# Shaping a nanobody against a DUF86 protein

The target is a DUF86 domain-containing protein from Eubacteriales, and the binder is a nanobody (VHH).

Target sequence: MPRIEDSERDINIISHILDYCRDIETTHAEFSRSKEKFFLTRTYQNAVGMCVLQIGELVKHLSPAFTKAHPSIDWRSAARARDIYAHHYGRMDFEIAWETATTVIDELTAFCEEYLS

Starting nanobody: QVKLEESGGGLVQAGGSLRLSCAASERIFSDSSVAWFRQAPGAEREFVAVILWNGGKTYYADSVKGRFTISRDNAKVTVYLQMNNLKREDTAVYFCAVNRRGNQALGVKDMDYWGQGTQVTVSS

Folding the sequences together gives this model.
Amino acid sequence: MPRIEDSERDINIISHILDYCRDIETTHAEFSRSKEKFFLTRTYQNAVGMCVLQIGELVKHLSPAFTKAHPSIDWRSAARARDIYAHHYGRMDFEIAWETATTVIDELTAFCEEYLS
Amino acid sequence: QVKLEESGGGLVQAGGSLRLSCAASERIFSDSSVAWFRQAPGAEREFVAVILWNGGKTYYADSVKGRFTISRDNAKVTVYLQMNNLKREDTAVYFCAVNRRGNQALGVKDMDYWGQGTQVTVSS
């Protein structure tokens, strides 16, 4: 539940983060949540990567007050997760990219859903 | 431009081993990857294993993990596929392929150059 002191801007950012998390879940469903398909399929990687990039940008705009109040998420790591998917600047580490797309996103999704409920 | 020549295929009994070689006609750049694919009759070409040229990181299809090993020899510009504990379902034409455009995805359509293929037949 949003707190009375939470800014409308931060609440809206969390809502948009959740939308991208759900887009990642839809993408996983389309590819049967297959780790092998993920590293073999550019469209799978790109669909997830676009969402992760947007989530990272949104996290950077959360107020310091919000991130301090909600320490269960590592917001610094979430903001930097997009670097894993910066594929036109270097080689992707597929193991780390997959963990981000699954475990990290699942944790973030659970947080956003509880916060907005 | 890059010509790939596979060798080492043949007939082998189930449980046996083979080593495939893929010799490249010229230098492979450090941000390239070299992969093995296989195609059984009537099936689509499927991924087997890949080695990233820089750092030598490897990935395997689940069906071959623990049985197959991909490796390389920089000096000979050659990639190897050591296939152990071969099974009837490993029967296929094996192709090596090179992706010269960074290492985002390693599927069939991402490969720039293909070899001609070498037949592997596993008998009971």

The target site combines helical residues (Lys35, Glu36, Phe39, Leu40, Arg42, Thr43, Gln45, Phe94) with loop residues (Thr41 and Gly90 to Asp93). Numbering runs sequentially along each chain and follows no antibody scheme.

All structures and outcomes here are computed predictions, and none comes from an experiment. Each variant is made from, and compared with, the best design so far, called the incumbent. Mutations are always in the binder.

## 1. Asn54Asp and Ala105Asp

Asn54Asp in CDR2 with Ala105Asp in CDR3 is computed to be unfavorable. Neither the start nor this more acidic variant can be placed reliably on the target, so contacts offer no explanation.

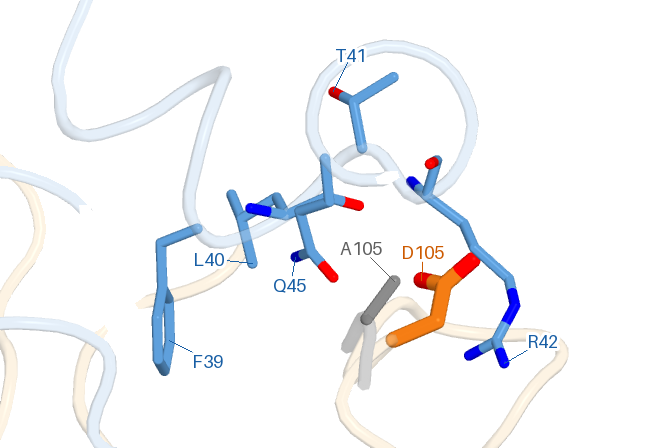
Ala105Asp near target Phe39 to Arg42, with the old side chain gray, the new one orange and target residues blue. In every panel, a dashed line is a polar contact in that particular model; a bond that most other predictions lack is treated as absent in the text.

## 2. Leu52Phe and Tyr59Phe

The CDR2 pair Leu52Phe and Tyr59Phe is computed to be favorable and becomes the incumbent. A defined binding mode appears: both new rings rest against target Phe39, and binder Phe59 also reaches target Phe94. Nonpolar rings plausibly suit this aromatic patch, though neither mutation can be credited alone.

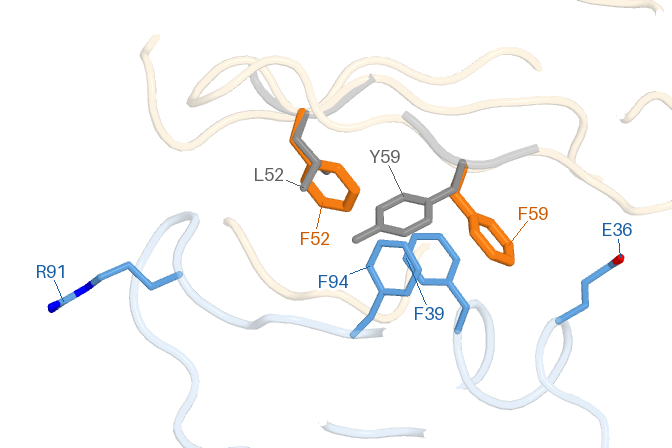
Tyr59Phe and Leu52Phe with target Glu36, Phe39, Arg91 and Phe94.

## 3. Arg101Asp and Gly107Phe

In CDR3, Arg101Asp plus Gly107Phe is computed to be unfavorable. The incumbent's Arg101 grazes target Tyr89, and its Gly107 grazes target Leu40. The variant has no dependable placement, perhaps because a ring cannot fit where glycine sits.

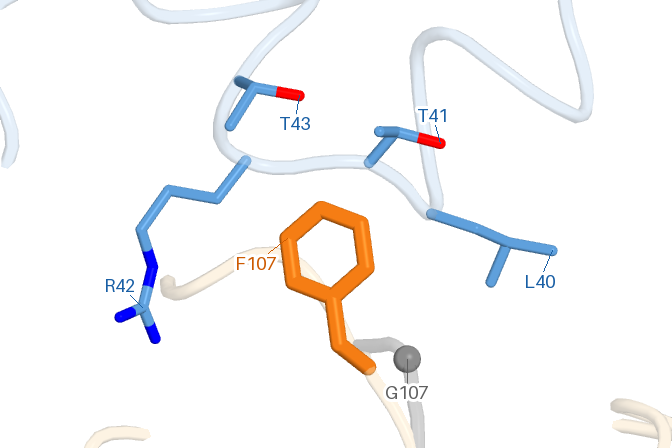
Gly107Phe laid onto the incumbent's pose, beside target Leu40 to Thr43.

## 4. Phe52Trp and Phe59Met

For Phe52Trp with Phe59Met, the computed result is unfavorable. Both CDR2 rings that meet target Phe39 are replaced, and the pose becomes uncertain. Since the replacements are also hydrophobic, shape probably matters here.

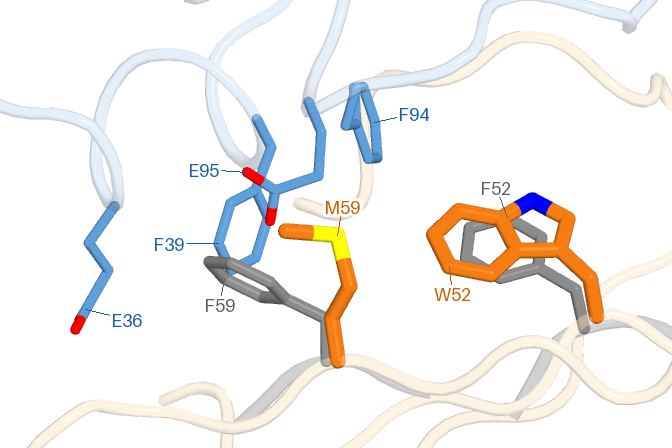
Phe59Met and Phe52Trp near target Glu36, Phe39 and Phe94.

## 5. Arg101Trp and Gly102Trp

Introducing Arg101Trp and Gly102Trp is computed to be unfavorable. The original CDR3 residues only brush target Tyr89 and Gly90, respectively. With two bulky indoles there, no clear binding mode remains, possibly through crowding or lost loop flexibility.

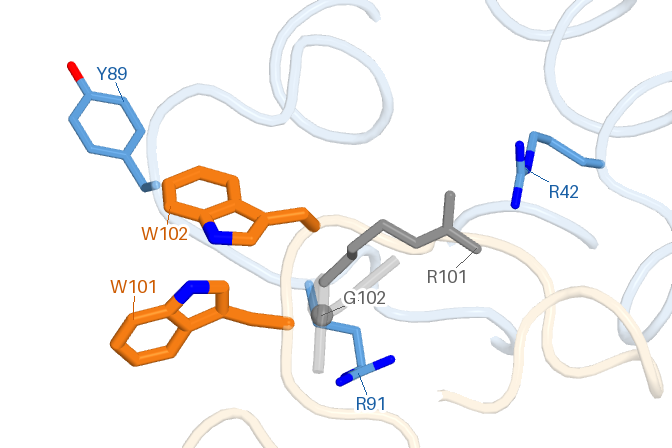
Gly102Trp and Arg101Trp with target Arg42, Tyr89 and Arg91.

## 6. Ala105Ser and Leu106Trp

Together, Ala105Ser and Leu106Trp in CDR3 are computed to be favorable, and both carry forward. Binder Ala105 touches target Thr41 and Arg42, whereas serine keeps only Arg42. Tryptophan takes over leucine's contact with target Phe39, and binder Phe59 gains target Lys35. The broader indole may cover the target's ring better, but its effect is not isolated.

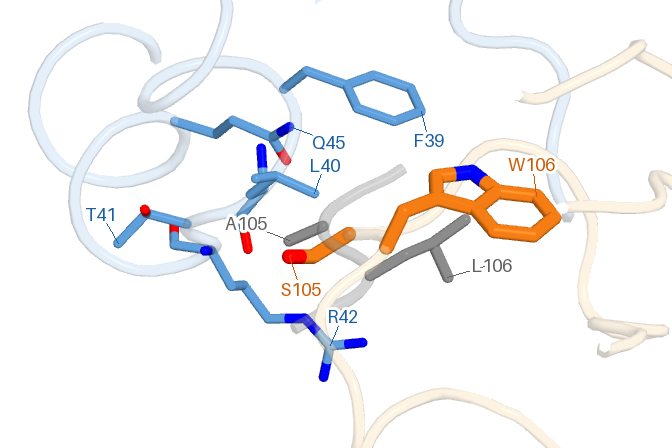
Ala105Ser and Leu106Trp beside target Phe39 to Arg42.

## 7. Phe59Val and Asn103Ala

Phe59Val with Asn103Ala is computed to be strongly unfavorable. In the incumbent, Phe59 lies against target Lys35, Glu36, Phe39 and Phe94, while CDR3's Asn103 hardly reaches target Gly90. The variant cannot be positioned reliably, plausibly because valine is too short to span that surface.

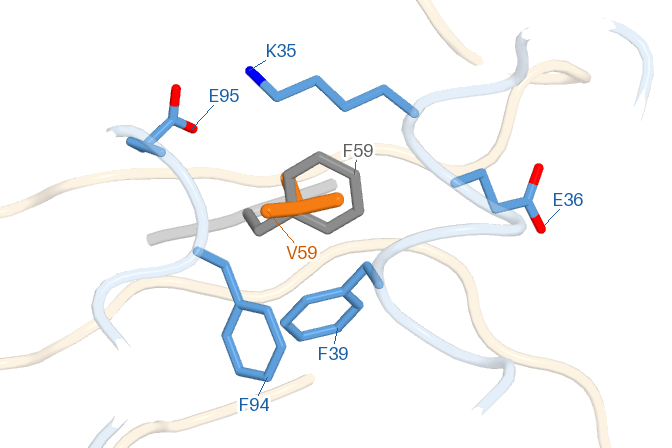
Phe59Val with target Lys35, Glu36, Phe39 and Phe94.

## 8. Phe59Tyr and Ser105Ala

Two reversions, Phe59Tyr and Ser105Ala, are jointly computed to be strongly unfavorable. One adds a hydroxyl to the ring lying against target Phe39 and Phe94, the other removes one beside target Arg42, and the defined pose is lost. Burying tyrosine's hydroxyl without a partner could be the cost.

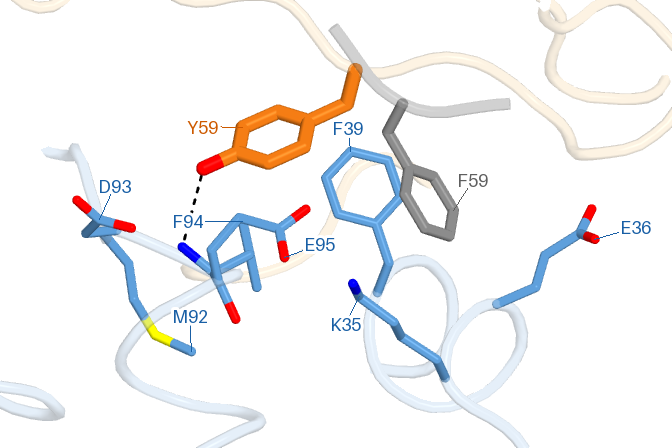
Phe59Tyr among target Lys35, Glu36, Phe39 and Phe94.

## 9. Ser33Gly and Asn99Gln

Ser33Gly in CDR1 and Asn99Gln in CDR3 are computed to be favorable, giving a new incumbent. Neither position holds a steady target contact before or after. Elsewhere, binder Trp106 and Gly107 gain backbone-to-backbone hydrogen bonds with target Phe39 and Leu40, respectively, while binder Phe59 loses target Phe94. The benefit seems indirect, perhaps a change in how CDR3 settles.

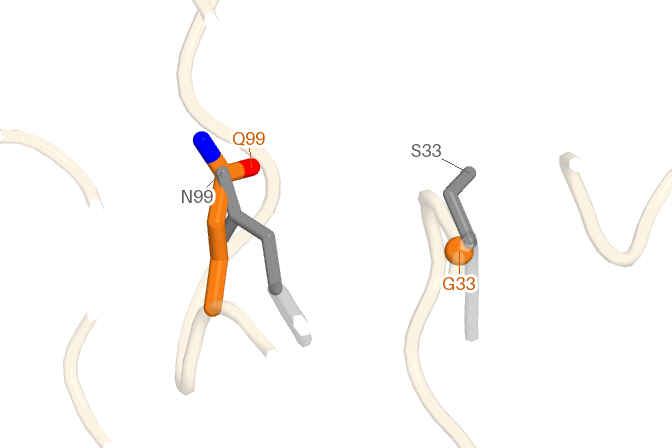
Ser33Gly and Asn99Gln, with no target residue close enough to draw.

## 10. Trp106Arg and Gly107Arg

The computed effect of Trp106Arg with Gly107Arg is strongly unfavorable. The original residues supply both new backbone bonds, and the tryptophan nestles against target Phe39 and Phe94. No trustworthy pose survives, suggesting that long, charged side chains suit this hydrophobic stretch poorly.

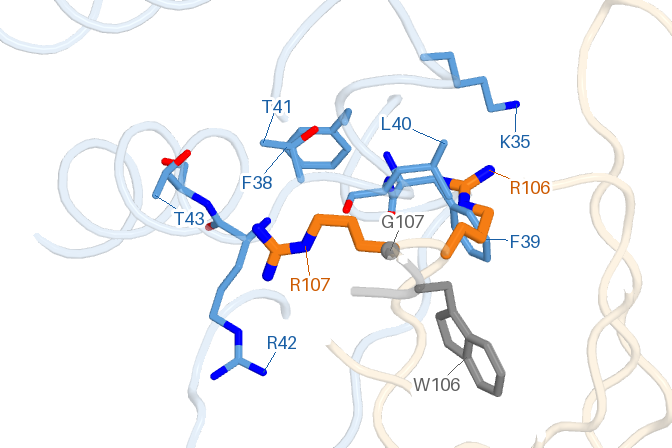
Trp106Arg and Gly107Arg laid onto the incumbent's pose, near target Phe39, Leu40 and Arg42.

## 11. Gln104Leu and Asp110Ile

Pairing Gln104Leu with Asp110Ile in CDR3 is computed to be unfavorable. Binder Gln104 hydrogen-bonds to target His87 and, through its backbone, to target Gln45. Leucine trades these bonds for packing against target Gln45 and Phe94. Binder position 110 shifts from grazing target Leu40 to grazing Arg42.

Binder Phe59 regains target Phe94, and binder Ser105 bonds to the backbone of target Leu40. The lost polar contacts may outweigh these gains.

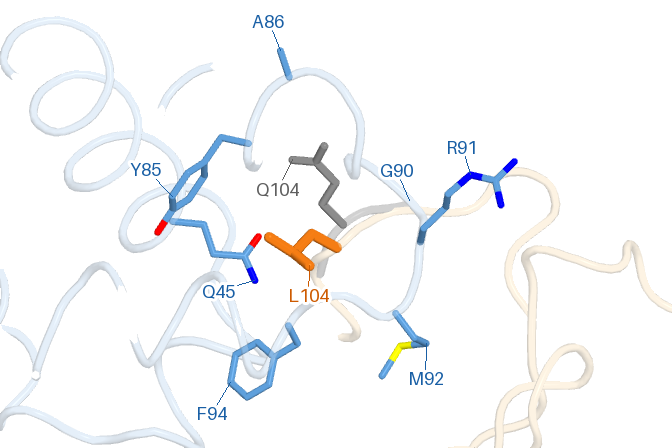
Gln104Leu with target Gln45, Gly90 to Met92, and Phe94.

## 12. Ser105Ala and Asp110Tyr

Ser105Ala with Asp110Tyr is computed to be favorable, and both are kept. Where aspartate only skims target Leu40, tyrosine lies against target Arg42 and hydrogen-bonds to its backbone, a good use of a ring with a polar tip. Alanine adds target Thr41 to the Arg42 contact, and binder Phe59 recovers target Phe94.

Because Ser105Ala is tolerated here, Phe59Tyr becomes the likelier problem in variant 8, although the backgrounds differ.

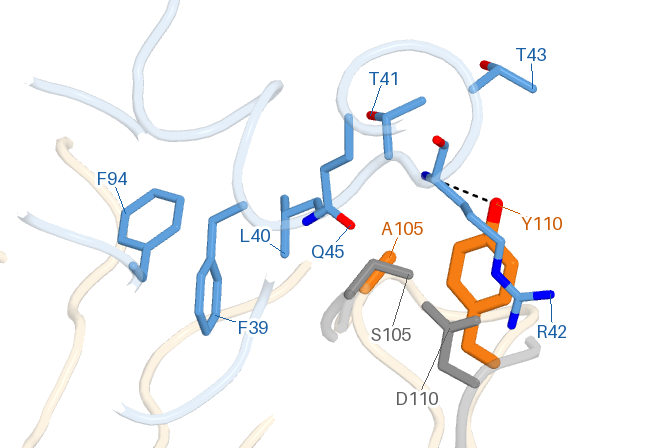
Ser105Ala and Asp110Tyr near target Leu40, Thr41 and Arg42.

## 13. Asn54Phe and Asn103Trp

With Asn54Phe and Asn103Trp, the variant is computed to be strongly unfavorable. Binder position 54 has no lasting target contact either way. At binder position 103, a hydrogen bond to target Arg42 gives way to packing, which may be a poor exchange beside a charged group.

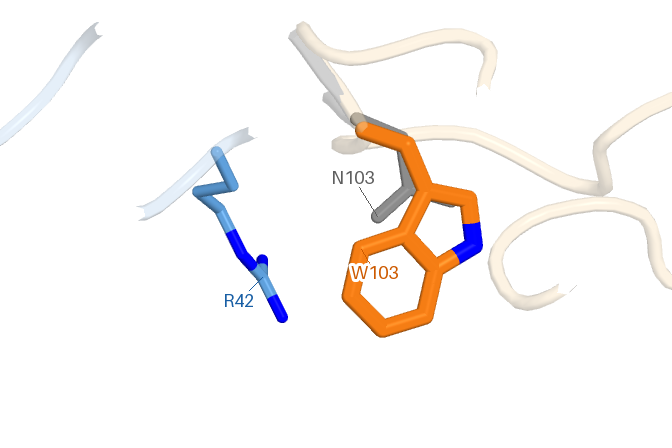
Asn103Trp beside target Arg42.

## 14. Asn54Lys and Gly107Phe

Asn54Lys combined with Gly107Phe is computed to be strongly unfavorable. Binder Asn54 makes no persistent contact, whereas Gly107 pairs its backbone with that of target Leu40. As in variant 3, the placement becomes uncertain, consistent with a ring obstructing this close approach.

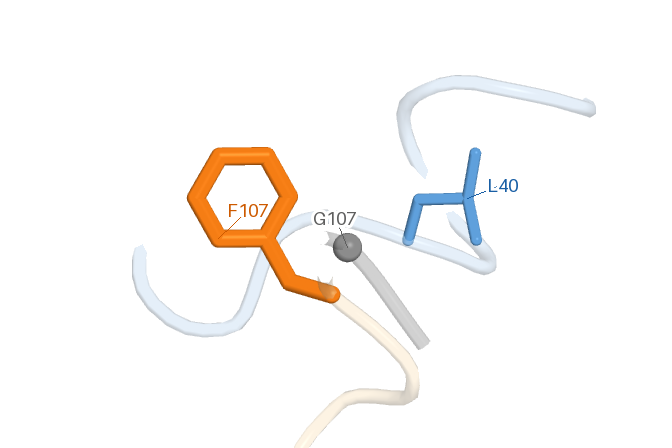
Gly107Phe beside target Leu40.

## 15. Arg101Glu and Lys109Glu

The CDR3 charge reversals Arg101Glu and Lys109Glu are computed to be favorable and join the incumbent. Neither position steadily touches the target before or after, so contacts do not explain the gain. Longer-range attraction to target Arg42 and Arg91 is one possibility.

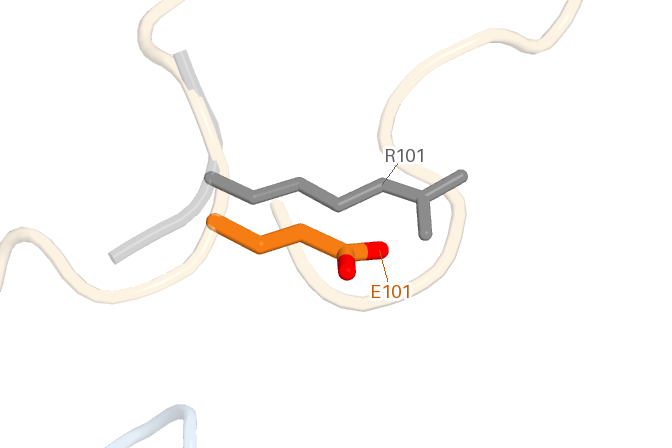
Arg101Glu, with no target residue near enough to show.

## 16. Trp106Ser and Tyr110Ser

Trimming two rings through Trp106Ser and Tyr110Ser is computed to be strongly unfavorable. Binder Ser106 retains the backbone bond and contact with target Phe39, but Ser110 lets go of target Arg42. The binder also loses Lys57's salt bridge to target Asp93, Phe59's contact with target Lys35, and Gln104's backbone bond to target Gln45. One or both rings may therefore brace the wider interface.

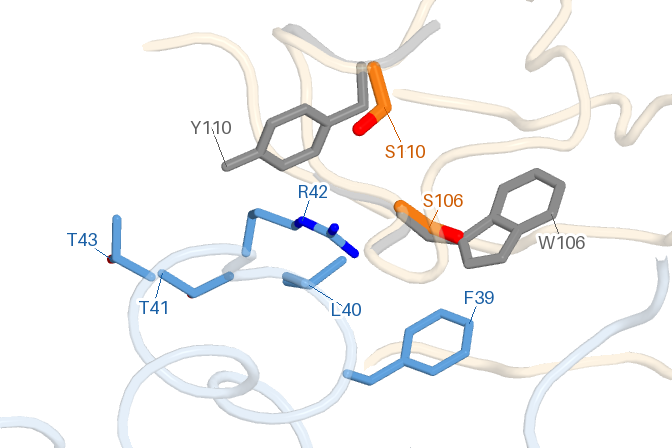
Trp106Ser and Tyr110Ser with target Phe39 to Thr43.

## 17. Asp31Gln and Gly107Thr

Asp31Gln in CDR1 plus Gly107Thr is computed to be strongly unfavorable. The aspartate has only a glancing contact with target Arg91, while the glycine bonds to the backbone of target Leu40. The variant lacks a reliable pose, perhaps because even threonine crowds that backbone pairing.

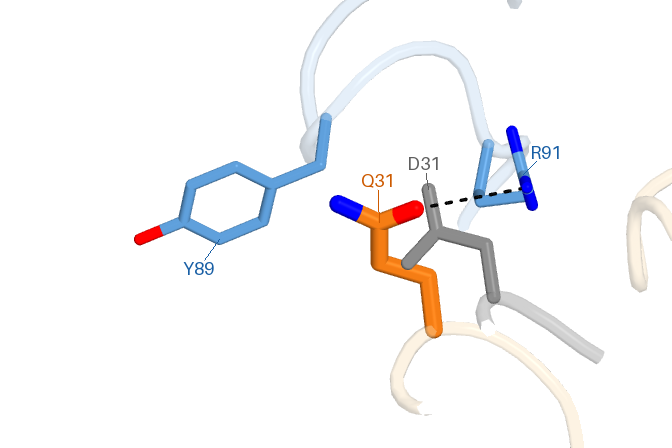
Asp31Gln near target Tyr89 and Arg91.

## What this target wants from a binder

The best design is variant 15, which has a confidently modelled interface and is computed to be far more favorable than the start. It carries Ser33Gly, Leu52Phe, Tyr59Phe, Asn99Gln, Arg101Glu, Leu106Trp, Lys109Glu and Asp110Tyr.

Final nanobody: QVKLEESGGGLVQAGGSLRLSCAASERIFSDSGVAWFRQAPGAEREFVAVIFWNGGKTFYADSVKGRFTISRDNAKVTVYLQMNNLKREDTAVYFCAVQREGNQAWGVEYMDYWGQGTQVTVSS

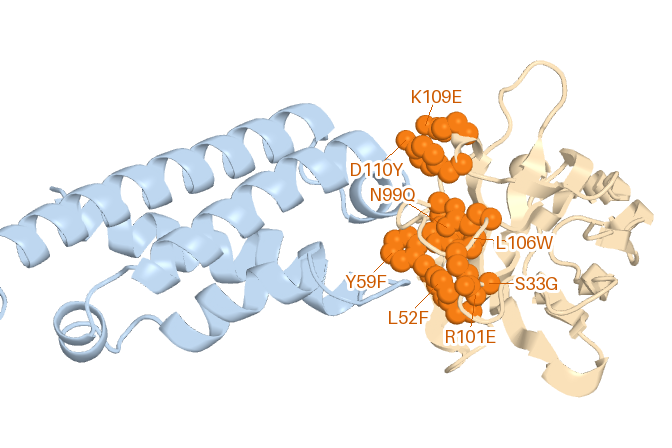
The final complex, with the target pale blue, the binder pale orange and side chains that differ from the start as orange spheres.

The predictions favor a hydrophobic, largely aromatic cluster around target Phe39, built from binder Phe59, Trp106, Val50 and framework Phe47. They also favor rings against the target's arginines: binder Phe52 ends up on Arg91, and binder Tyr110 on Arg42, which the small Ala105 also touches.

Polar contacts complete the modelled fit. Binder Trp106 and Gly107 pair with the target backbone, Gln104 hydrogen-bonds to target Gln45, Gly90 and Met92, and Lys57 forms a salt bridge with target Asp93. Away from direct contact, the binder pairs Gly33 with Gln99 and Glu101 with Glu109 are favored.

The predictions disfavor adding a side chain at binder Gly107, replacing Phe59 with methionine, valine or tyrosine, stripping the rings from Trp106 and Tyr110, and exchanging the amides at 103 and 104 for hydrophobic groups. Every variant changes two residues, so each single-position preference remains an inference.